The binder covers a mostly helical face of the reactive intermediate/imine deaminase from Actinomycetes, where charged and aromatic side chains run up to a proline-rich loop. The binder is an antibody Fv, numbered sequentially along each chain. Its residues are marked heavy or light, and unmarked residues belong to the target. All structures and binding outcomes here are computed, not measured.

The target sequence is MSISDGPLFPPAVRAGEFVYVSGQASVDETGAIVPGTFAEEMHRSIENVRRVLEAKGLTLSDVVKVNAYVHDPADLAEYNRLYPTYFPWPRPARTTITSCLTDAIKFELDVVAHPSRR

The starting design is VH: EVQLVESGGGLVQPGGSLRLSCAASGFTFSRYHFSWVRQAPGKGPEWVANIYARNGYKHYVDSVKGRFTISRDNAKNSLYLQMNSLRAEDTAVYYCARLSETGLGWDYWGQGTLVTVSS VL: DIQMTQSPSSLSASVGDRVTVTCRASEFNGALTNWYQQKPGKAPKVLIYATSILQSGVPSRFSGSGSGTDFTLTISSLQPEDFATYYCQQVDQEIFTFGQGTKLEIK

The two are predicted to dock like this:
């Protein structure tokens, strides 16, 4: 398998101490879309972020910024209700944009993380 | 191998106090969130309190607010529950439990320590 | 707070049977459901995470499904070691809630 056929972008980029995670949606290990309820797609998308961060020695607790993408504005209430489970206090800074995804995907996010200095 | 070991349970009179401890090993303690979860005899589990890794934020079930204090000592890989003004309904086995990284529930539990509140 | 109601409260089944346990949330909240197995004298052990994801090391005869307010745990072919009490659990608005349990007896 040729390296020249690799992806257009990496899962994450480290710049100084910050790690910038590329957008993650509800996909399996092969990159195939795994459709579900909004909650299921949100969970899988965030689990995919967690896996990318784990490869960099970081956890969801190290996230300082979330950029979230919610396809259907009607899902915003559910998104906000589920969100604190994944990003408890103190929460990262957050931006949410709606109506920006294809019909195949209900939720996507990208994050910026910084190692905790405890 | 992940291990969580509770201690400090015992018999105490109503209005009394106890301090529970949980010693953790086999993982980087400071990276994880923890809970105390209790189970009264013959009943299902009940979540009691959380403490989070990043800044030590704490969160409690309403029935224990103002009476119980969760704390952690990352240098000692230890979690604590200070229980004051104990009531008969606080009688339970108390488990130390590690929250999963997504926060939906717990991936590892200790063996539990029994607290009995009785005259 | 969300209440989680399990049914049945107890059941008896034979080795090889297909067993289904249900869990109902008192209102729709969008939350995913975890399932735990607890044997006498032991702490609970997670089986199913996020409604349908099998925890690593858990036999494939266990499966979970559900949406809305109704969730199920299924054991496709009951084994003697599956004697236990099963609990569902959700987190909603940072409050963790368990069902009251289903005791499974092998007979």
């Amino acid at each position: 398998m040729s390296i020249s056929d690799g992806p257009l972008f990496p899962p994450a980029v480290r710049a100084g101490e910050f790690v910038y995670v590329s957008g993650q949606a509800s996909v399996d290990e092969t990159g195939a879309i795994v459709p579900g309820t909004f909650a299921e797609e949100m969970h899988r998308s965030i689990e995919n972020v967690r896996r990318v961060l784990e490869a960099k020695g970081l956890t969801l607790s190290d996230v300082v910024k979330v950029n979230a993408y919610v396809h259907d504005p009607a899902d915003l209430a559910e998104y906000n209700r589920l969100y604190p489970t994944y990003f408890p206090w103190p929460r990262p800074a957050r931006t949410t944009i709606t109506s920006c995804l294809t019909d195949a995907i209900k939720f996507e996010l990208d994050v910026v993380a910084h190692p905790s200095r405890r | 191998e992940v291990q969580l070991v509770e201690s400090g349970g015992g018999l105490v009179q109503p209005g009394g106090s106890l301090r529970l401890s949980c010693a953790a090993s086999g993982f980087t303690f400071s990276r994880y969130h923890f809970s105390w979860v209790r189970q009264a005899p013959g009943k299902g589990p009940e979540w009691v309190a959380n403490i989070y890794a990043r800044n030590g934020y704490k969160h409690y079930v309403d029935s224990v607010k103002g009476r119980f204090t969760i704390s952690r000592d990352n240098a000692k890989n230890s979690l604590y529950l200070q229980m004051n003004s104990l009531r008969a309904e606080d009688t339970a086995v108390y488990y130390c439990a590690r929250l999963s990284e997504t926060g939906l529930g717990w991936d590892y539990w200790g063996q539990g320590t029994l607290v009995t509140v009785s005259s | 707070d969300i209440q989680m109601t399990q049914s049945p409260s107890s059941l008896s089944a034979s080795v090889g049977d297909r067993v289904t346990v249900t869990c109902r949330a008192s209102e729709f909240n969008g939350a995913l459901t975890n399932w735990y197995q607890q044997k006498p004298g032991k702490a609970p052990k997670v089986l199913i995470y996020a409604t349908s994801i099998l925890q690593s090391g858990v036999p494939s005869r266990f499966s979970g499904s559900g949406s809305g307010t109704d969730f199920t745990l299924t054991i496709s072919s009951l084994q003697p070691e599956d004697f236990a009490t099963y609990y569902c659990q959700q987190v909603d608005q940072e409050i963790f809630t368990f069902g009251q349990g289903t005791k499974l007896e092998i007979k």

At the outset, heavy CDR3 lies against His43, Arg50, Thr85 and Tyr86, while heavy CDR2 meets the loop at Pro88, Trp89 and Pro90. The light chain also reaches His43 and forms salt bridges with Arg81 and Arg91.

Relative to this starting point, heavy Arg54→Phe + heavy Tyr57→Leu + heavy Gly103→Leu + light Val91→Phe makes the predicted interaction much weaker. Heavy Arg54 donates a hydrogen bond to the Ser61 backbone, heavy Tyr57 rests on Trp89, and heavy Gly103 and light Val91 sit by Thr85. The variant has no reliable placement. Crowding around Thr85 is plausible, but no single change can be blamed.

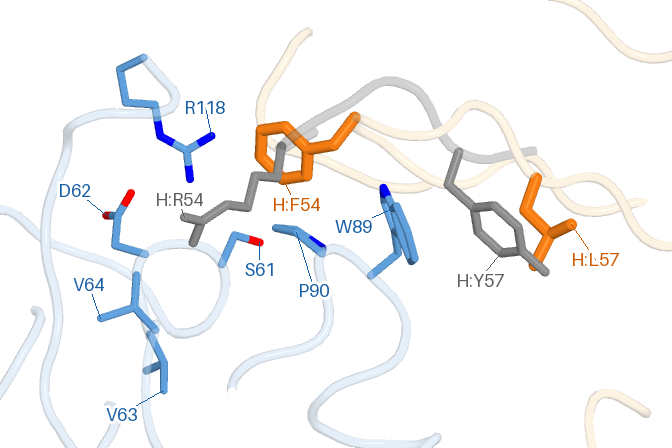
Heavy Arg54→Phe and heavy Tyr57→Leu near Ser61, Trp89 and Pro90, with old side chains gray, new ones orange and target residues blue. Each close-up shows one of several predicted models, with close polar atoms joined by dashes; the discussion ignores those that don't recur across predictions.

If heavy Arg54→Ala + heavy Asn55→Arg + heavy Glu101→Gln + heavy Thr102→Val is introduced, the predicted verdict is improvement. Heavy Val102 keeps threonine's contacts with His43 and Tyr86 and adds Glu47, Arg50 and Leu60, so a methyl may suit this partly nonpolar patch better than a hydroxyl. Heavy Gln101 gives up the Arg50 salt bridge but packs against Arg50 and Thr59. Heavy Ala54 loses the Ser61 hydrogen bond, heavy Arg55 stays on Pro90, and heavy Leu104 gains Tyr86. The credit belongs to the set, which becomes the working design.

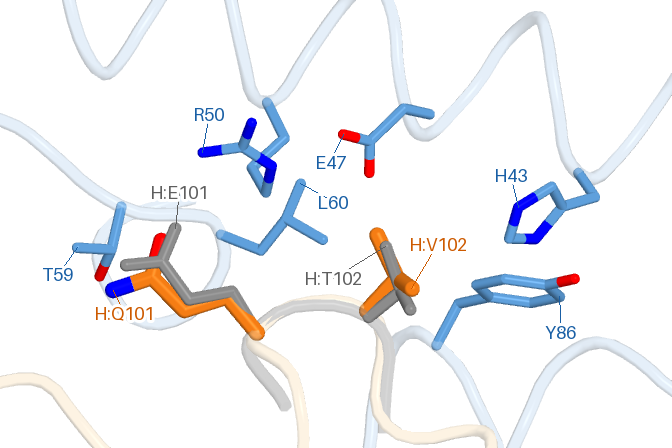
Heavy Thr102→Val and heavy Glu101→Gln among His43, Glu47, Arg50, Thr59, Leu60 and Tyr86.

The binder is next altered by heavy Tyr52→Phe + heavy Tyr57→Phe + light Leu32→Val + light Asp92→Asn. Its predicted grip loosens greatly, leaving no dependable pose to inspect. The changes strip hydroxyls from the rings on Pro88 and Trp89, shorten the leucine against Ala39, Glu40 and His43, and neutralize a salt-bridge partner of Arg81.

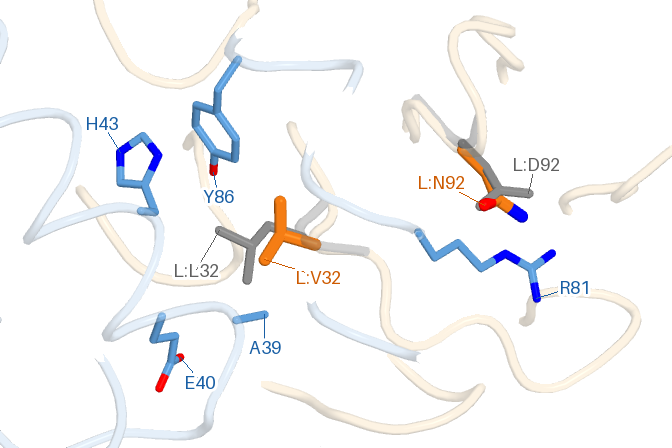
Light Leu32→Val and light Asp92→Asn, laid onto the earlier pose beside Ala39, Glu40, His43 and Arg81.

Honestly, the heavy Arg55→Pro + light Leu32→Ile + light Tyr49→His + light Asp92→Glu mutant looks like a long way backward in the prediction. Its position on the target is uncertain. Glutamate preserves the charge facing Arg81, but proline could distort the heavy loop at Pro90, and light positions 32 and 49 both change shape against His43.

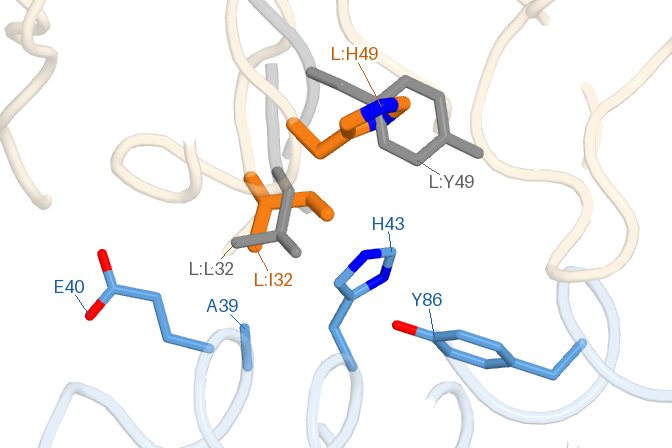
Light Leu32→Ile and light Tyr49→His near Ala39, Glu40 and His43.

Against the working design, heavy Arg55→Gly + light Ser52→Val + light Ile53→Arg + light Glu94→Asp makes the modelled interaction far weaker, with no convincing pose. Light positions 52 and 53 only graze Glu40 and His43 beforehand. Glycine removes the side chain on Pro90, and aspartate may be too short to both lie on Pro84 and pair with Arg91, as light Glu94 does.

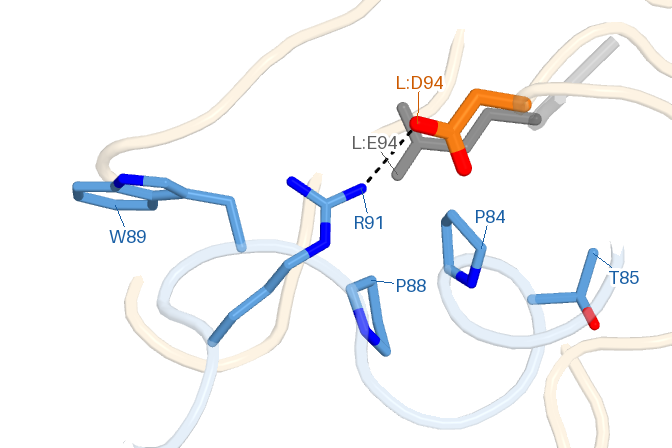
Light Glu94→Asp beside Pro84 and Arg91.

With heavy Ala54→Arg + heavy Tyr57→His + heavy Leu104→Phe + light Phe28→Ile, the computed verdict is severe impairment. No trustworthy pose shows whether the restored arginine finds Ser61 again. The other changes swap the ring on Trp89, enlarge the leucine against His43, Thr85 and Tyr86, and remove a ring skimming Glu78 and Arg81.

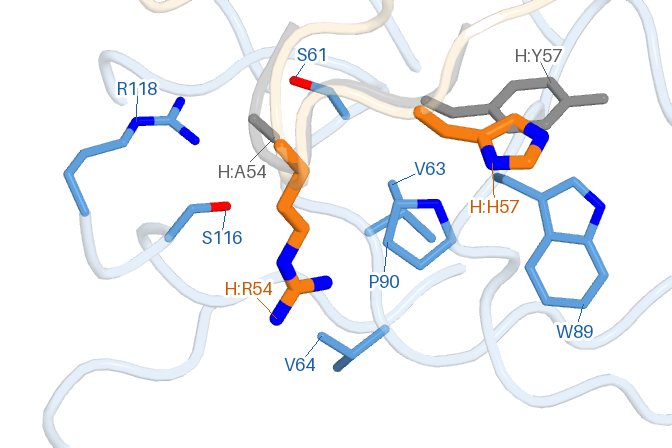
Heavy Ala54→Arg and heavy Tyr57→His near Ser61, Trp89, Pro90 and Arg118.

The next step alters only heavy Leu104→Arg. The predicted grip loosens drastically, and the binder no longer settles into a clear pose. Leucine lies against His43, Thr85 and Tyr86, so I infer that this spot favors a compact hydrocarbon over a long, charged side chain that needs water or an acidic partner.

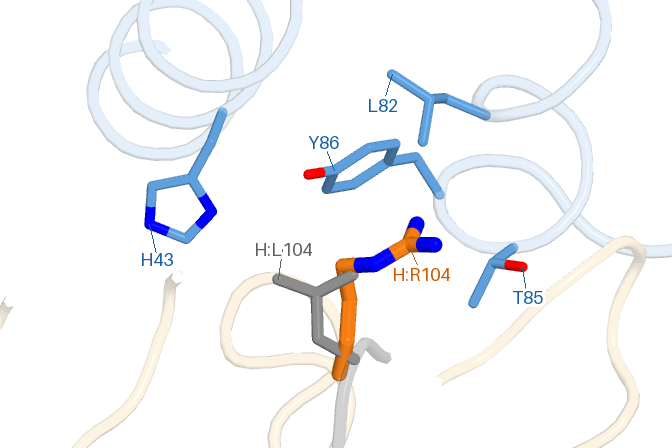
Heavy Leu104→Arg among His43, Leu82, Thr85 and Tyr86.

The heavy Gly103→His + heavy Leu104→Trp + light Leu32→Met + light Ser52→Glu mutant looks, by calculation, like a major setback. It cannot be placed with confidence. Two new rings may overfill the space by Thr85 and Tyr86, though methionine also alters the packing at His43, and the glutamate brings a like charge toward Glu40.

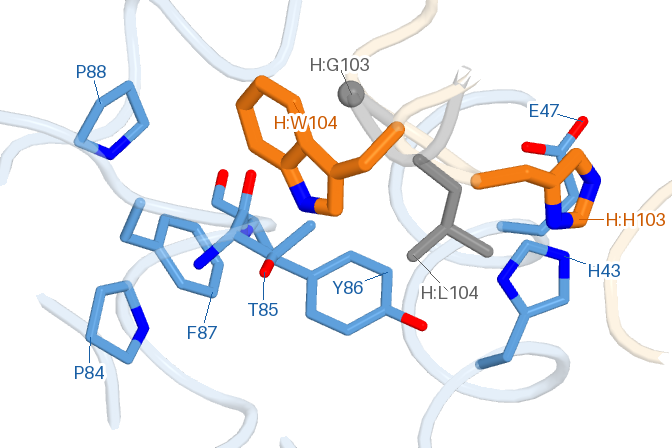
Heavy Leu104→Trp and heavy Gly103→His, laid onto the earlier pose by His43, Thr85 and Tyr86.

Compared with the working design, heavy Tyr57→Leu alone makes the predicted interaction much weaker. Leucine still contacts Trp89, while elsewhere heavy Arg31 loses its hydrogen bond to the Gly57 backbone. These contacts do not readily explain so large a drop.

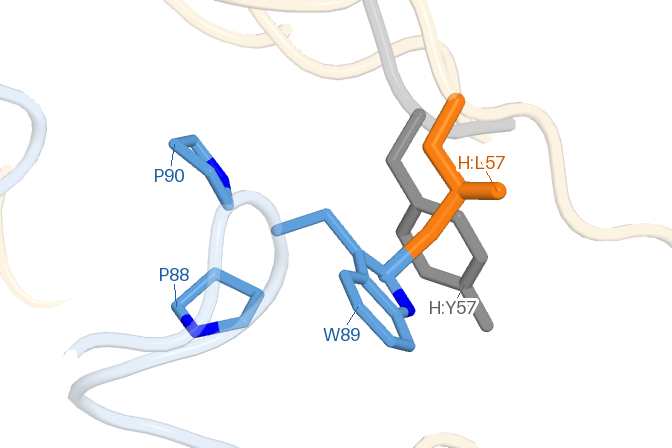
Heavy Tyr57→Leu beside Pro88, Trp89 and Pro90.

If heavy Arg31→Leu + heavy Val102→Thr + light Leu32→Ile + light Gln93→Glu goes in, the expected result is heavy impairment. No firm pose emerges. Threonine returns a hydroxyl to the patch by Leu60 and Tyr86, which may hurt, but the side chains meeting Gly57, His43 and Arg81 change too.

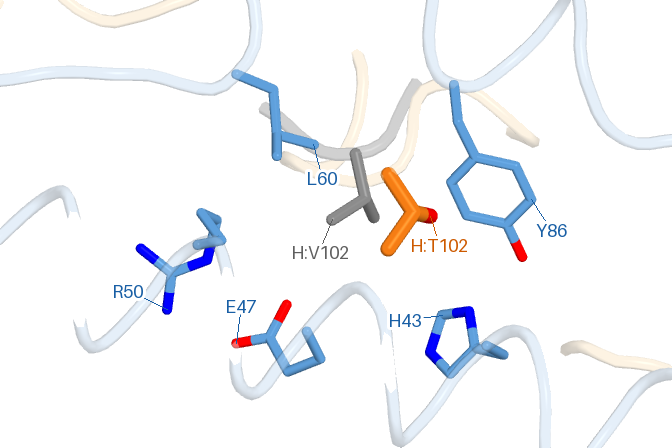
Heavy Val102→Thr among His43, Glu47, Arg50, Leu60 and Tyr86.

Now the binder takes heavy Arg31→His + light Asn29→Gly + light Leu32→Ile + light Gln93→Glu. Its modelled grip loosens sharply. Heavy His31 keeps Thr59 but not the Gly57 hydrogen bond, and heavy Ser30 gains a backbone hydrogen bond to Arg118. Light Ile32 holds Ala39 but trades Glu40 and His43 for Leu82. Arg81 is largely abandoned: light Gly29 hardly reaches it, light Glu93 has no steady contact despite its complementary charge, and the light Glu27 salt bridge disappears.

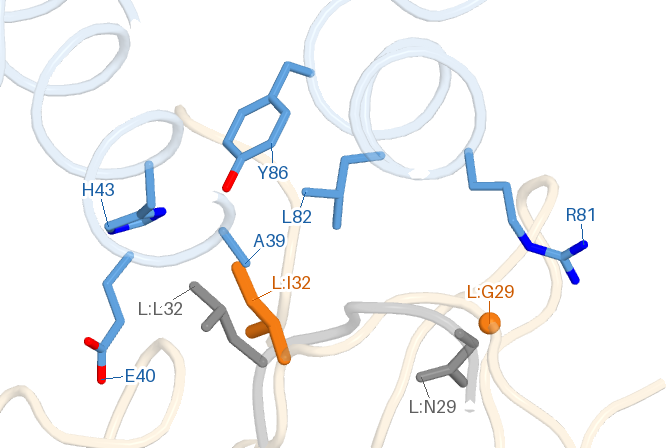
Light Leu32→Ile and light Asn29→Gly near Ala39, His43, Arg81 and Leu82.

Frankly, the heavy Tyr57→Arg + heavy Gly103→Phe + light Asn29→Gln + light Tyr49→Phe mutant looks far worse in the prediction, and its pose is unresolved. The original residues meet Trp89, Thr85, Arg81 and His43, respectively. Bulk at heavy 103 is again a suspect, though never tested alone.

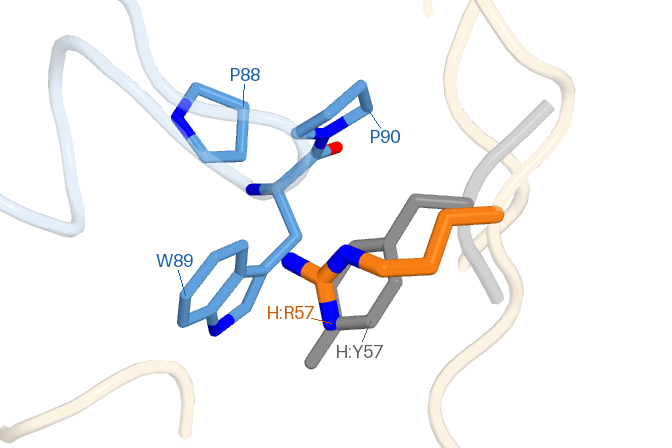
Heavy Tyr57→Arg, laid onto the earlier pose beside Pro88, Trp89 and Pro90.

Relative to the working design, light Asn29→Gly + light Ile53→Phe + light Asp92→Tyr + light Ile95→Thr weakens the computed interaction greatly. Light Phe53 gains packing on His43 and Arg44, light Ser52 hydrogen-bonds to Glu40, and the light Gly29 backbone bonds to Arg81. Light 95 stays out of steady contact. However, light Tyr92 merely packs on Arg81, light Glu27 loses its salt bridge there too, and light Glu94 leaves Pro84. The lost charge pairing may outweigh the gains.

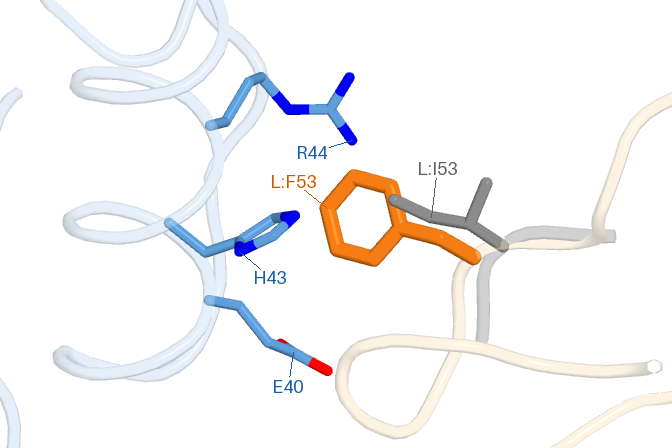
Light Ile53→Phe beside Glu40, His43 and Arg44.

Introduce heavy Tyr57→Phe + heavy Leu104→Ile + light Gly30→Val + light Ala31→Asp, and the predicted verdict is a steep decline. Both heavy replacements keep their partners, and light Val30 and light Asp31 now pack on Leu82 and Thr37, respectively. But the aspartate sits near Glu78, where repulsion is likely. The light Glu27 bridge to Arg81 also goes, and heavy Val102 loses Leu60.

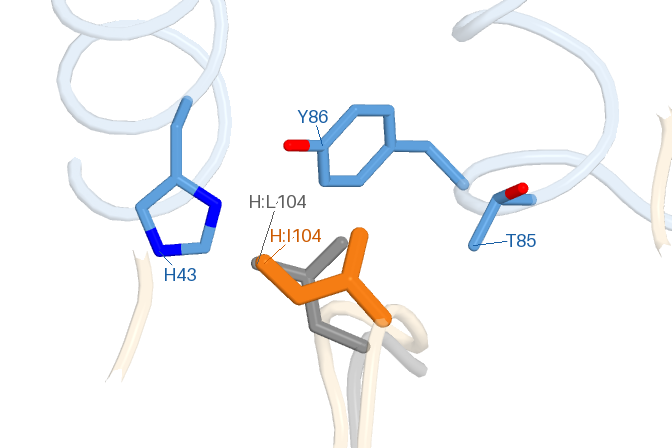
Heavy Leu104→Ile against His43, Thr85 and Tyr86.

The binder is altered by heavy Ala53→Leu. Its predicted grip stays about as it was. A glancing contact with Ser61 becomes real packing, while heavy Gln101 loses Thr59. Leucine probably has little to gain against a small polar residue, and the change is not kept.

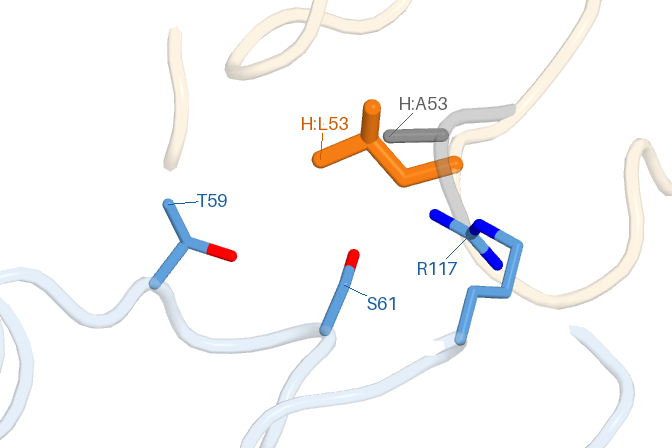
Heavy Ala53→Leu near Thr59, Ser61 and Arg117.

On its own, the heavy Arg31→His mutant looks like an improvement in the prediction, and it becomes the working design. Histidine stays on Thr59 but drops the Gly57 hydrogen bond, and heavy Gln101 loses Thr59, so the contacts do not explain the gain. The same change appeared earlier in a much weaker variant, which shows how companions can mask a useful substitution.

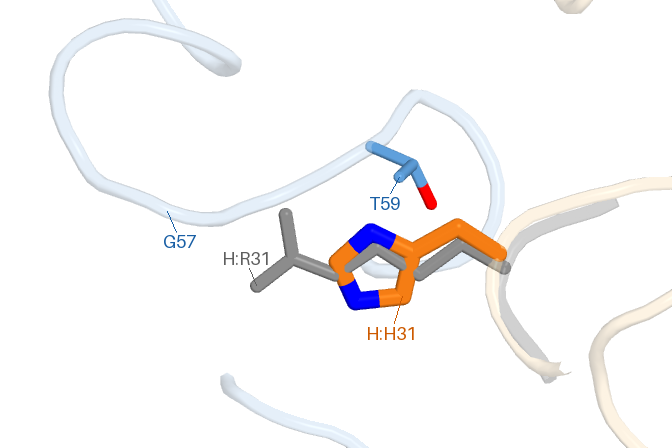
Heavy Arg31→His beside Gly57 and Thr59.

Relative to this new working design, heavy Tyr57→Asp makes the predicted interaction neither stronger nor weaker. Aspartate still contacts Trp89, so an aromatic ring seems dispensable, at least in this background. Why leucine fared so much worse is unclear. Tyrosine stays.

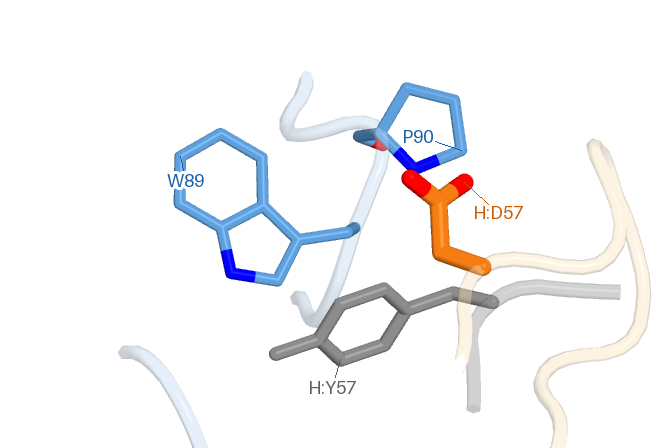
Heavy Tyr57→Asp beside Trp89 and Pro90.

The best design carries heavy Arg31→His + heavy Arg54→Ala + heavy Asn55→Arg + heavy Glu101→Gln + heavy Thr102→Val. It is predicted to bind far better than the start, with moderate confidence in the interface.

Its sequence is VH: EVQLVESGGGLVQPGGSLRLSCAASGFTFSHYHFSWVRQAPGKGPEWVANIYAARGYKHYVDSVKGRFTISRDNAKNSLYLQMNSLRAEDTAVYYCARLSQVGLGWDYWGQGTLVTVSS VL: DIQMTQSPSSLSASVGDRVTVTCRASEFNGALTNWYQQKPGKAPKVLIYATSILQSGVPSRFSGSGSGTDFTLTISSLQPEDFATYYCQQVDQEIFTFGQGTKLEIK

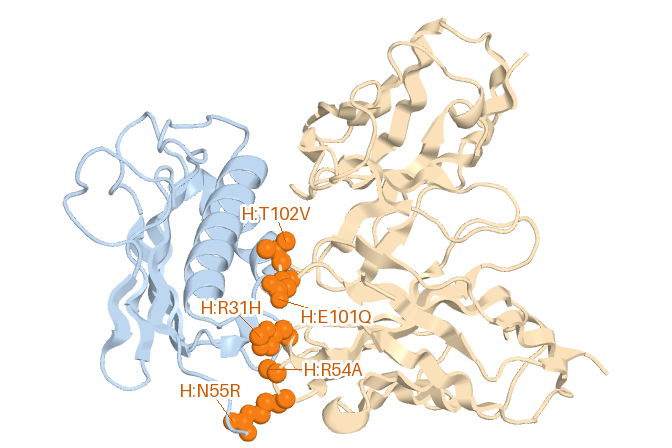
The final complex, with the target pale blue, the binder pale orange and side chains that differ from the start as orange spheres.

The predictions favor compact nonpolar side chains at the center: heavy Val102 against Glu47, Arg50, Leu60 and Tyr86, and heavy Leu104 against His43, Thr85 and Tyr86. Neutral heavy Gln101 suffices to hydrogen-bond with Arg50, and histidine beats arginine at heavy 31, beside Thr59. Heavy Tyr52, heavy Arg55 and heavy Tyr57 cover the loop from Pro88 to Pro90, with small heavy Ala54 nearby. The favored light chain keeps light Leu32 and light Tyr49 on His43, and acids facing the arginines: light Glu27 and light Asp92 at Arg81, and light Glu94 at Arg91.

The clearest things to avoid are arginine at heavy 104 and leucine at heavy 57. More tentatively, since these changes came only in groups, the predictions argue against bulk at heavy 103 and 104, replacing light Leu32, adding an acid near Glu78, and disturbing the salt bridges to Arg81.